Scientist: The target is an SH3 domain-containing protein from Actinomycetes, possibly just one domain of it. The binder is an antibody Fv, numbered sequentially along each chain.

Target: MQQRDARDSLQIRTGERLKLADGSTVVVKDNPMDGVWLFCEYLNSPDSSLIGTEQPVYGTDVVDFVSEDTK

Starting design: VH: EVQLVESGGGLVQPGGSLRLSCAASGFTFSDHTMSWVRQAPGKGPEWVANINSDGSAQHYVDSVKGRFTISRDNAKNSLYLQMNSLRAEDTAVYYCARLPTLSSDKAYWGQGTLVTVSS VL: DIQMTQSPSSLSASVGDRVTVTCRASEFIIINLNWYQQKPGKAPKVLIYAATKLASGVPSRFSGSGSGTDFTLTISSLQPEDFATYYCQQHKSSPRTFGQGTKLEIK

What is the site like?

Colleague: It is mostly strand surface, with hydrophobic F39 and P56 beside polar E54 and Q55, plus a loop carrying I51. Every structure here, and every verdict on whether binding rises, falls or holds, is computed rather than measured.

Scientist: The starting design is our reference. Heavy-chain L102 in CDR-H3 rests against target F39, E54, Q55 and P56. Light-chain I30 touches target W37 and P56, and the light-chain K92 backbone hydrogen-bonds to Q55. Is heavy-chain L102F + light-chain I30D + K92G tighter, looser or the same?

Colleague: Looser, by prediction, with no reliable placement on the target. Aspartate may suit the hydrophobic patch poorly, and glycine may loosen CDR-L3, but neither can be singled out.

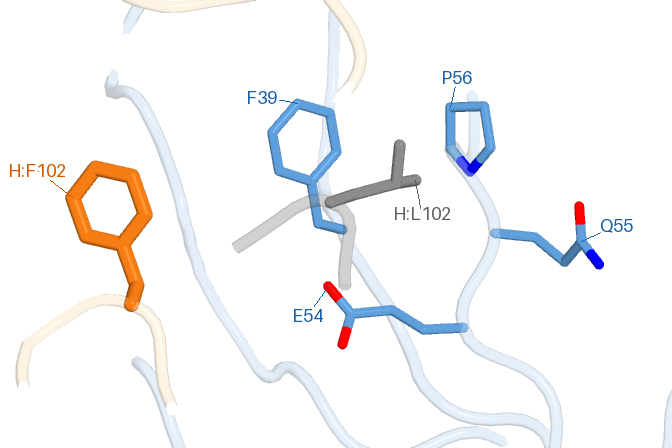
Heavy-chain L102F is overlaid on the earlier pose near target F39, E54, Q55 and P56, with the old side chain gray, the new one orange and target residues blue. The close-ups each come from a single predicted structure, whose polar contacts are dashed; some don't hold up in repeat predictions, and the text doesn't count them.

Scientist: Light-chain K92 has that backbone bond, while R96 makes no lasting contact. How does light-chain K92R + R96Y compare with the reference?

Colleague: It is predicted to outperform it by far, and becomes the reference. R92 keeps the backbone bond and adds a side-chain bond to target Q55, while Y96 grazes S49 and T53. Heavy-chain S103 gains contact with target K29, though heavy-chain H59 loses its bond to I51. The added bond may help, as may removing a charge at 96.

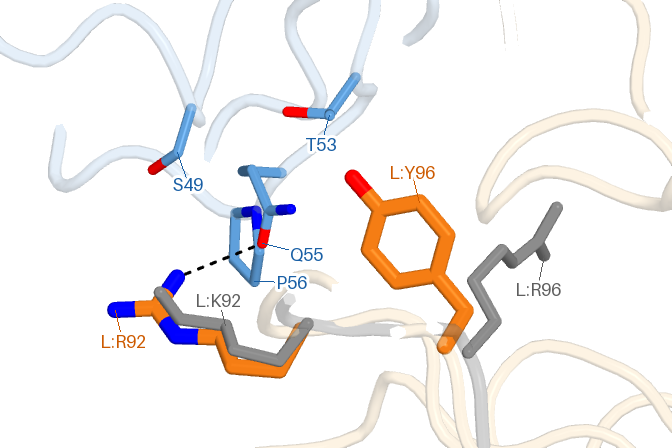
Light-chain K92R + R96Y is shown with target S49, T53, Q55 and P56.

Scientist: Heavy-chain N52 brushes target I51 and G52, and light-chain N32 hydrogen-bonds to Q55. Does heavy-chain N52R + light-chain N32D enhance binding?

Colleague: No, predicted binding drops sharply, and the pose is uncertain. Arginine may crowd the loop, or aspartate may be repelled by target E54.

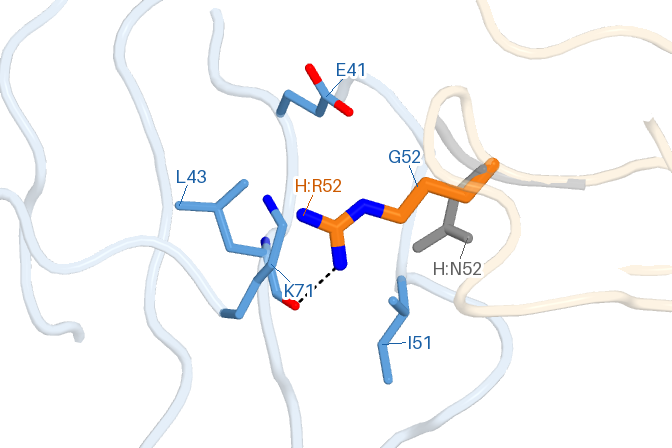
Heavy-chain N52R is shown with target E41, L43, I51, G52 and K71.

Scientist: Heavy-chain N52 still skims that loop, L102 covers the F39 patch, and light-chain R92 bonds to target Q55. Would heavy-chain N52D + L102M + light-chain R92T hurt the grip?

Colleague: Yes, it is expected to weaken greatly. No dependable pose emerges, so contacts cannot explain why, although threonine lacks arginine's reach.

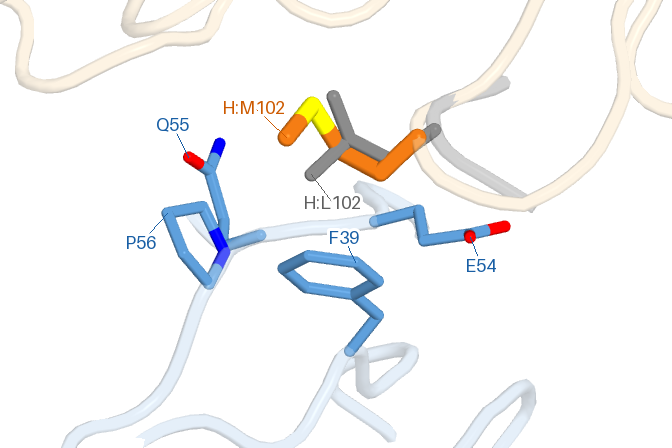
Heavy-chain L102M is shown with target F39, E54, Q55 and P56.

Scientist: Heavy-chain D54 forms a salt bridge with target K71. Light-chain R92 holds Q55, and Y96 grazes S49 and T53. What affinity change is expected for heavy-chain D54E + light-chain R92S + Y96F?

Colleague: A large predicted decrease. Light-chain F96 settles against target T53, but S92 keeps only the backbone bond, and the heavy-chain glutamate loses K71. The salt bridge may depend on length as well as charge.

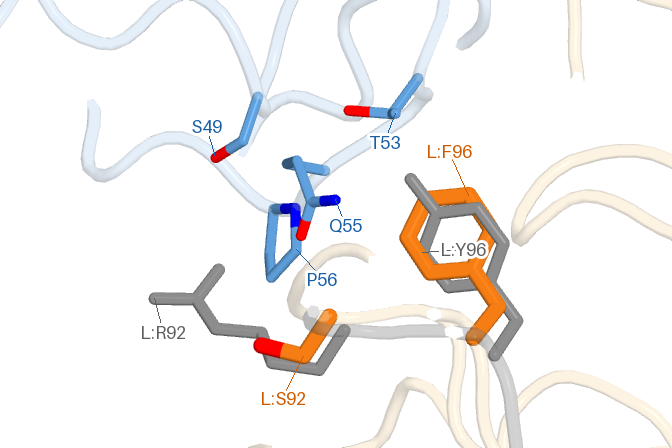
Light-chain R92S + Y96F is shown with target S49, T53, Q55 and P56.

Scientist: With heavy-chain D54 paired to target K71 and light-chain N32 bonded to Q55, what is the verdict on heavy-chain D54M + light-chain N32H?

Colleague: Much looser in the model, with no trustworthy pose. Methionine cannot form a salt bridge, and histidine may be too bulky beside target Q55.

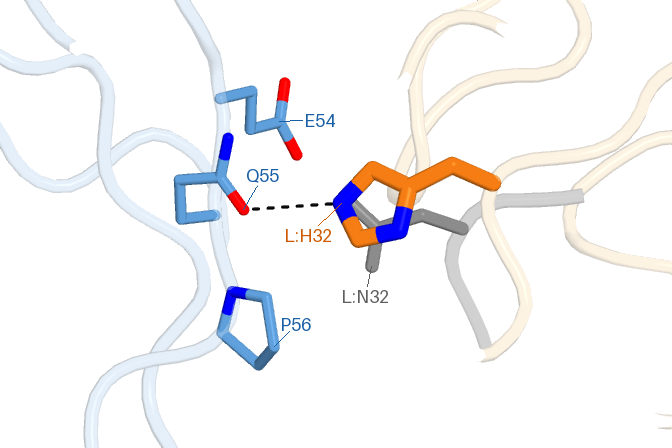
Light-chain N32H is shown with target E54, Q55 and P56.

Scientist: Heavy-chain S103 touches target K29 and bonds to E54 through both backbone and side chain. Light-chain N32 bonds to Q55. How does heavy-chain S103K + light-chain N32Y compare?

Colleague: It probably falls far below the reference, and its placement is unclear. Both edits enlarge small polar residues, and lysine may also be repelled by target K29.

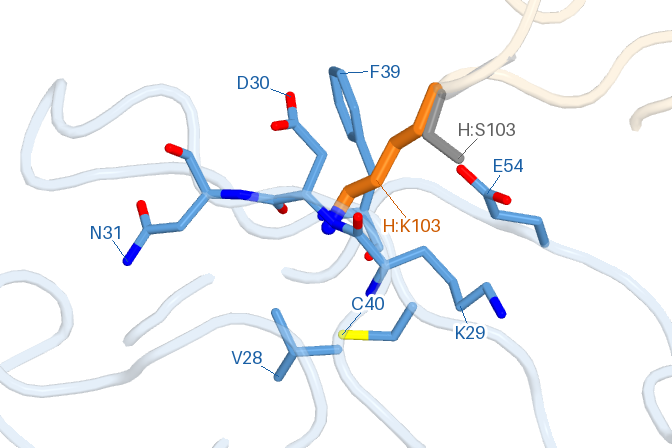
Heavy-chain S103K is overlaid on the earlier pose near target K29, D30, F39 and E54.

Scientist: Heavy-chain L102 lies on the F39 patch, S103 bonds to target E54, and light-chain R92 bonds to Q55. Does heavy-chain L102F + S103R + light-chain R92Y enhance binding?

Colleague: No, modelled binding is much weaker, without a convincing pose. Added bulk at the CDR-H3 tip plausibly disrupts the fit, though the light-chain edit could contribute.

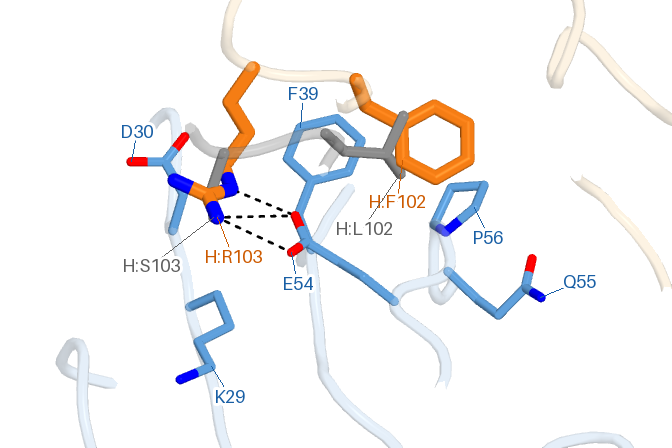
Heavy-chain L102F + S103R is shown with target K29, D30, F39, E54, Q55 and P56.

Scientist: Light-chain S93 has no stable contact, and Y96 just reaches target S49 and T53. Would light-chain S93T + Y96H hurt the grip?

Colleague: No, it is predicted to improve it, so this becomes the reference. T93 stays clear of the target and H96 only skims T53, so the contacts leave the gain unexplained.

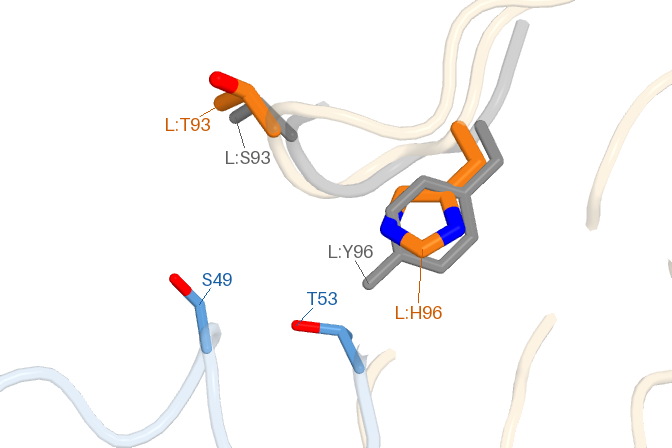
Light-chain S93T + Y96H is shown with target S49 and T53.

Scientist: Heavy-chain S53 makes no lasting contact, L102 sits on the F39 patch, and light-chain R92 bonds to target Q55. What is expected for heavy-chain S53R + L102I + light-chain R92K?

Colleague: An increase in predicted affinity, and all three edits carry forward. Heavy-chain R53 forms a salt bridge with target E41 and leans on L43, despite the nearby positive K29. Heavy-chain I102 keeps leucine's partners, and light-chain K92 bonds to Q55 through its backbone. Heavy-chain N52 now presses on target I51 and S103 on F39. Light-chain N32 gains a bond to the E54 backbone, while H91 loses its bond to Q55. The salt bridge is a plausible contributor, but is not isolated.

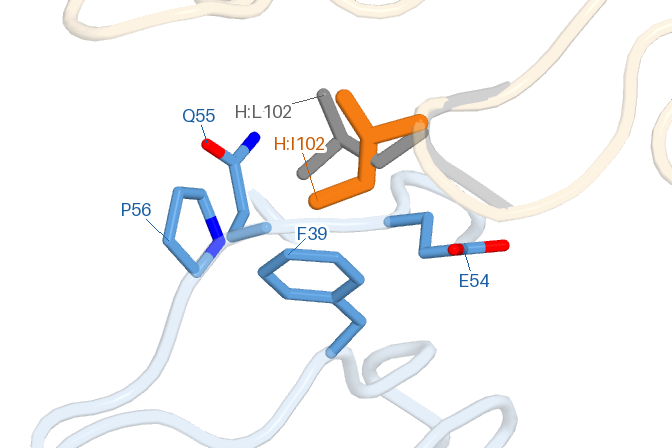
Heavy-chain L102I is shown with target F39, E54, Q55 and P56.

Scientist: Heavy-chain T101 touches and hydrogen-bonds to target E54, I102 covers the F39 patch, and light-chain N32 bonds to the E54 backbone. What is the verdict on heavy-chain T101Y + I102V + light-chain N32S?

Colleague: Far looser, as computed. Heavy-chain V102 keeps the same partners, but Y101 touches target E54 without bonding, and light-chain S32 switches to Q55. Heavy-chain S56 also loses a bond to K71. New contacts, heavy-chain H59 with target S48 and light-chain H91 with Q55, apparently cannot make up for the lost bonds.

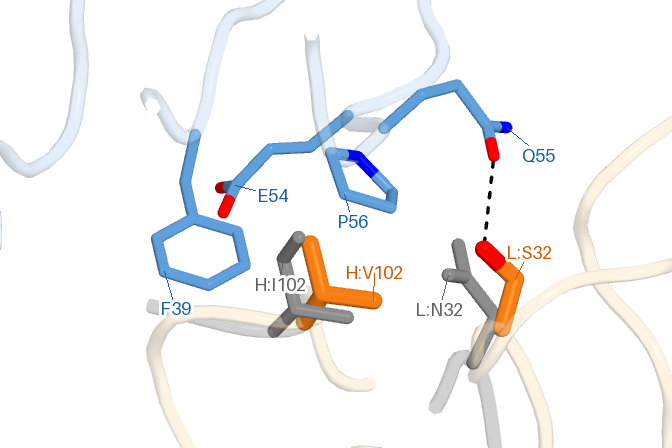
Heavy-chain I102V + light-chain N32S is shown with target F39, E54, Q55 and P56.

Scientist: Heavy-chain T33 bonds to the target G52 backbone, and I102 lies against F39, E54, Q55 and P56. How does heavy-chain T33S + I102L compare?

Colleague: It probably underperforms the reference by a wide margin. Both positions keep their contacts, and heavy-chain S103 loses target F39, which seems little for such a drop. Threonine and isoleucine branch near the backbone and may help hold the loops in shape.

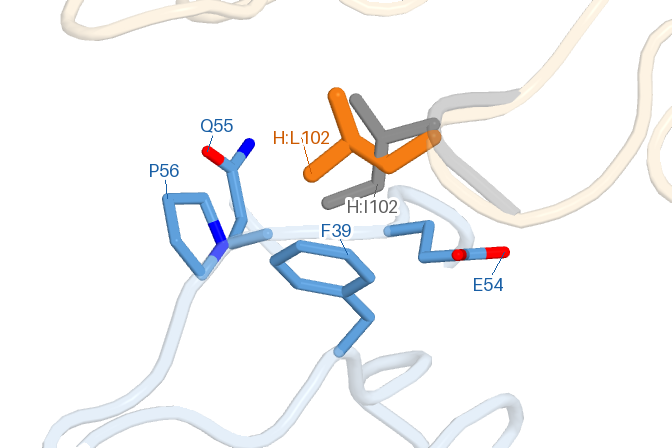
Heavy-chain I102L is shown with target F39, E54, Q55 and P56.

Scientist: Heavy-chain R53 meets target E41 and L43 near K29. Light-chain I30 touches P56, and N32 bonds to the E54 backbone. Does heavy-chain R53I + light-chain I30W + N32Y enhance binding?

Colleague: No, the prediction is far weaker, with no settled pose. Isoleucine cannot pair with target E41, and the aromatic rings may crowd CDR-L1.

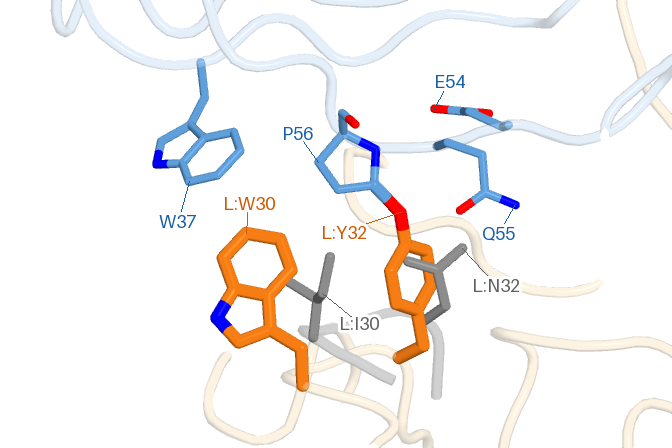
Light-chain I30W + N32Y is shown with target W37, E54, Q55 and P56.

Scientist: Heavy-chain R53 has those same neighbors, while S103 touches target K29 and F39 and bonds to E54. Would heavy-chain R53K + S103N hurt the grip?

Colleague: Yes, severely, by prediction. Heavy-chain K53 keeps target E41 but loses L43, while N103 loses K29 and its backbone bond to E54. Elsewhere in CDR-H2, N52 lets go of target I51, and D54 and S56 let go of K71. Keeping the charge seems insufficient, though either edit could be responsible.

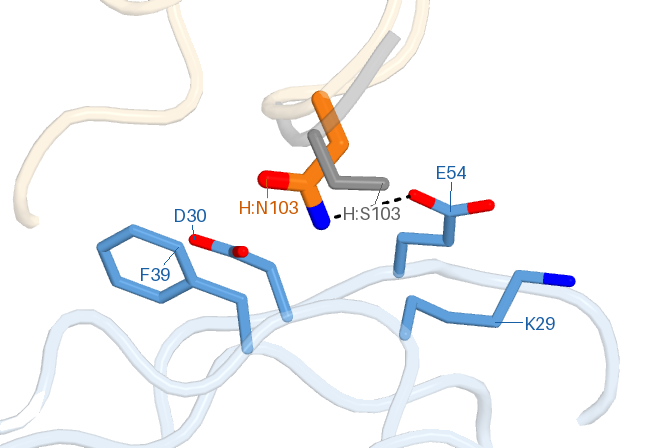
Heavy-chain S103N is shown with target K29, D30, F39 and E54.

Scientist: Heavy-chain D31 brushes target E41, and N52 rests on I51. What is expected for heavy-chain D31T + N52H?

Colleague: A steep fall in predicted affinity. Heavy-chain H52 bonds to target E41 and touches L43 and G52, but leaves I51. T31 makes no lasting contact, and S103 loses target F39. The histidine may gain its contacts at the expense of the surrounding fit.

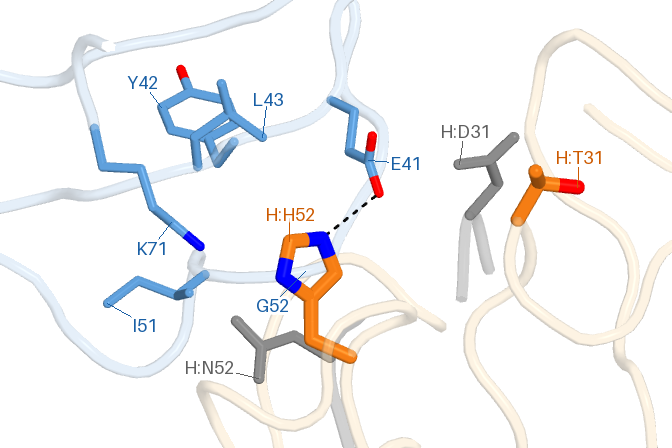
Heavy-chain D31T + N52H is shown with target E41, L43, I51, G52 and K71.

Scientist: Which design is best overall?

Colleague: The one with heavy-chain S53R + L102I + light-chain S93T + R96H, and light-chain 92 back at lysine. It is predicted to bind far better than the start, with a confidently modelled interface.

Final design: VH: EVQLVESGGGLVQPGGSLRLSCAASGFTFSDHTMSWVRQAPGKGPEWVANINRDGSAQHYVDSVKGRFTISRDNAKNSLYLQMNSLRAEDTAVYYCARLPTISSDKAYWGQGTLVTVSS VL: DIQMTQSPSSLSASVGDRVTVTCRASEFIIINLNWYQQKPGKAPKVLIYAATKLASGVPSRFSGSGSGTDFTLTISSLQPEDFATYYCQQHKTSPHTFGQGTKLEIK

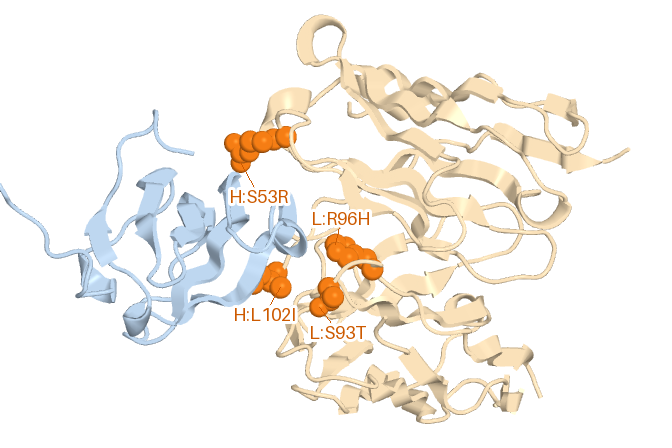
The final complex shows the target in pale blue, the binder in pale orange and side chains that differ from the start as orange spheres.

Scientist: So what does this target want?

Colleague: Edits always came in groups, so single preferences are inferences. On the heavy chain, the predictions favor branched, hydrophobic I102 over target F39 and P56, flanked by small hydroxyl residues, T101 and S103, bonding to E54. They favor R53 reaching target E41 and L43, D54 and S56 holding K71, N52 beside I51, and T33 bonding to G52.

On the light chain, they favor hydrophobic I30 and I31 against target P56 and F39, compact polar N32 near E54, lysine or arginine at 92 beside Q55, and histidine at 96 together with T93. They argue against added bulk at the CDR-H3 tip, replacing heavy-chain N52 or light-chain N32, and assuming that a conservative swap preserves the fit.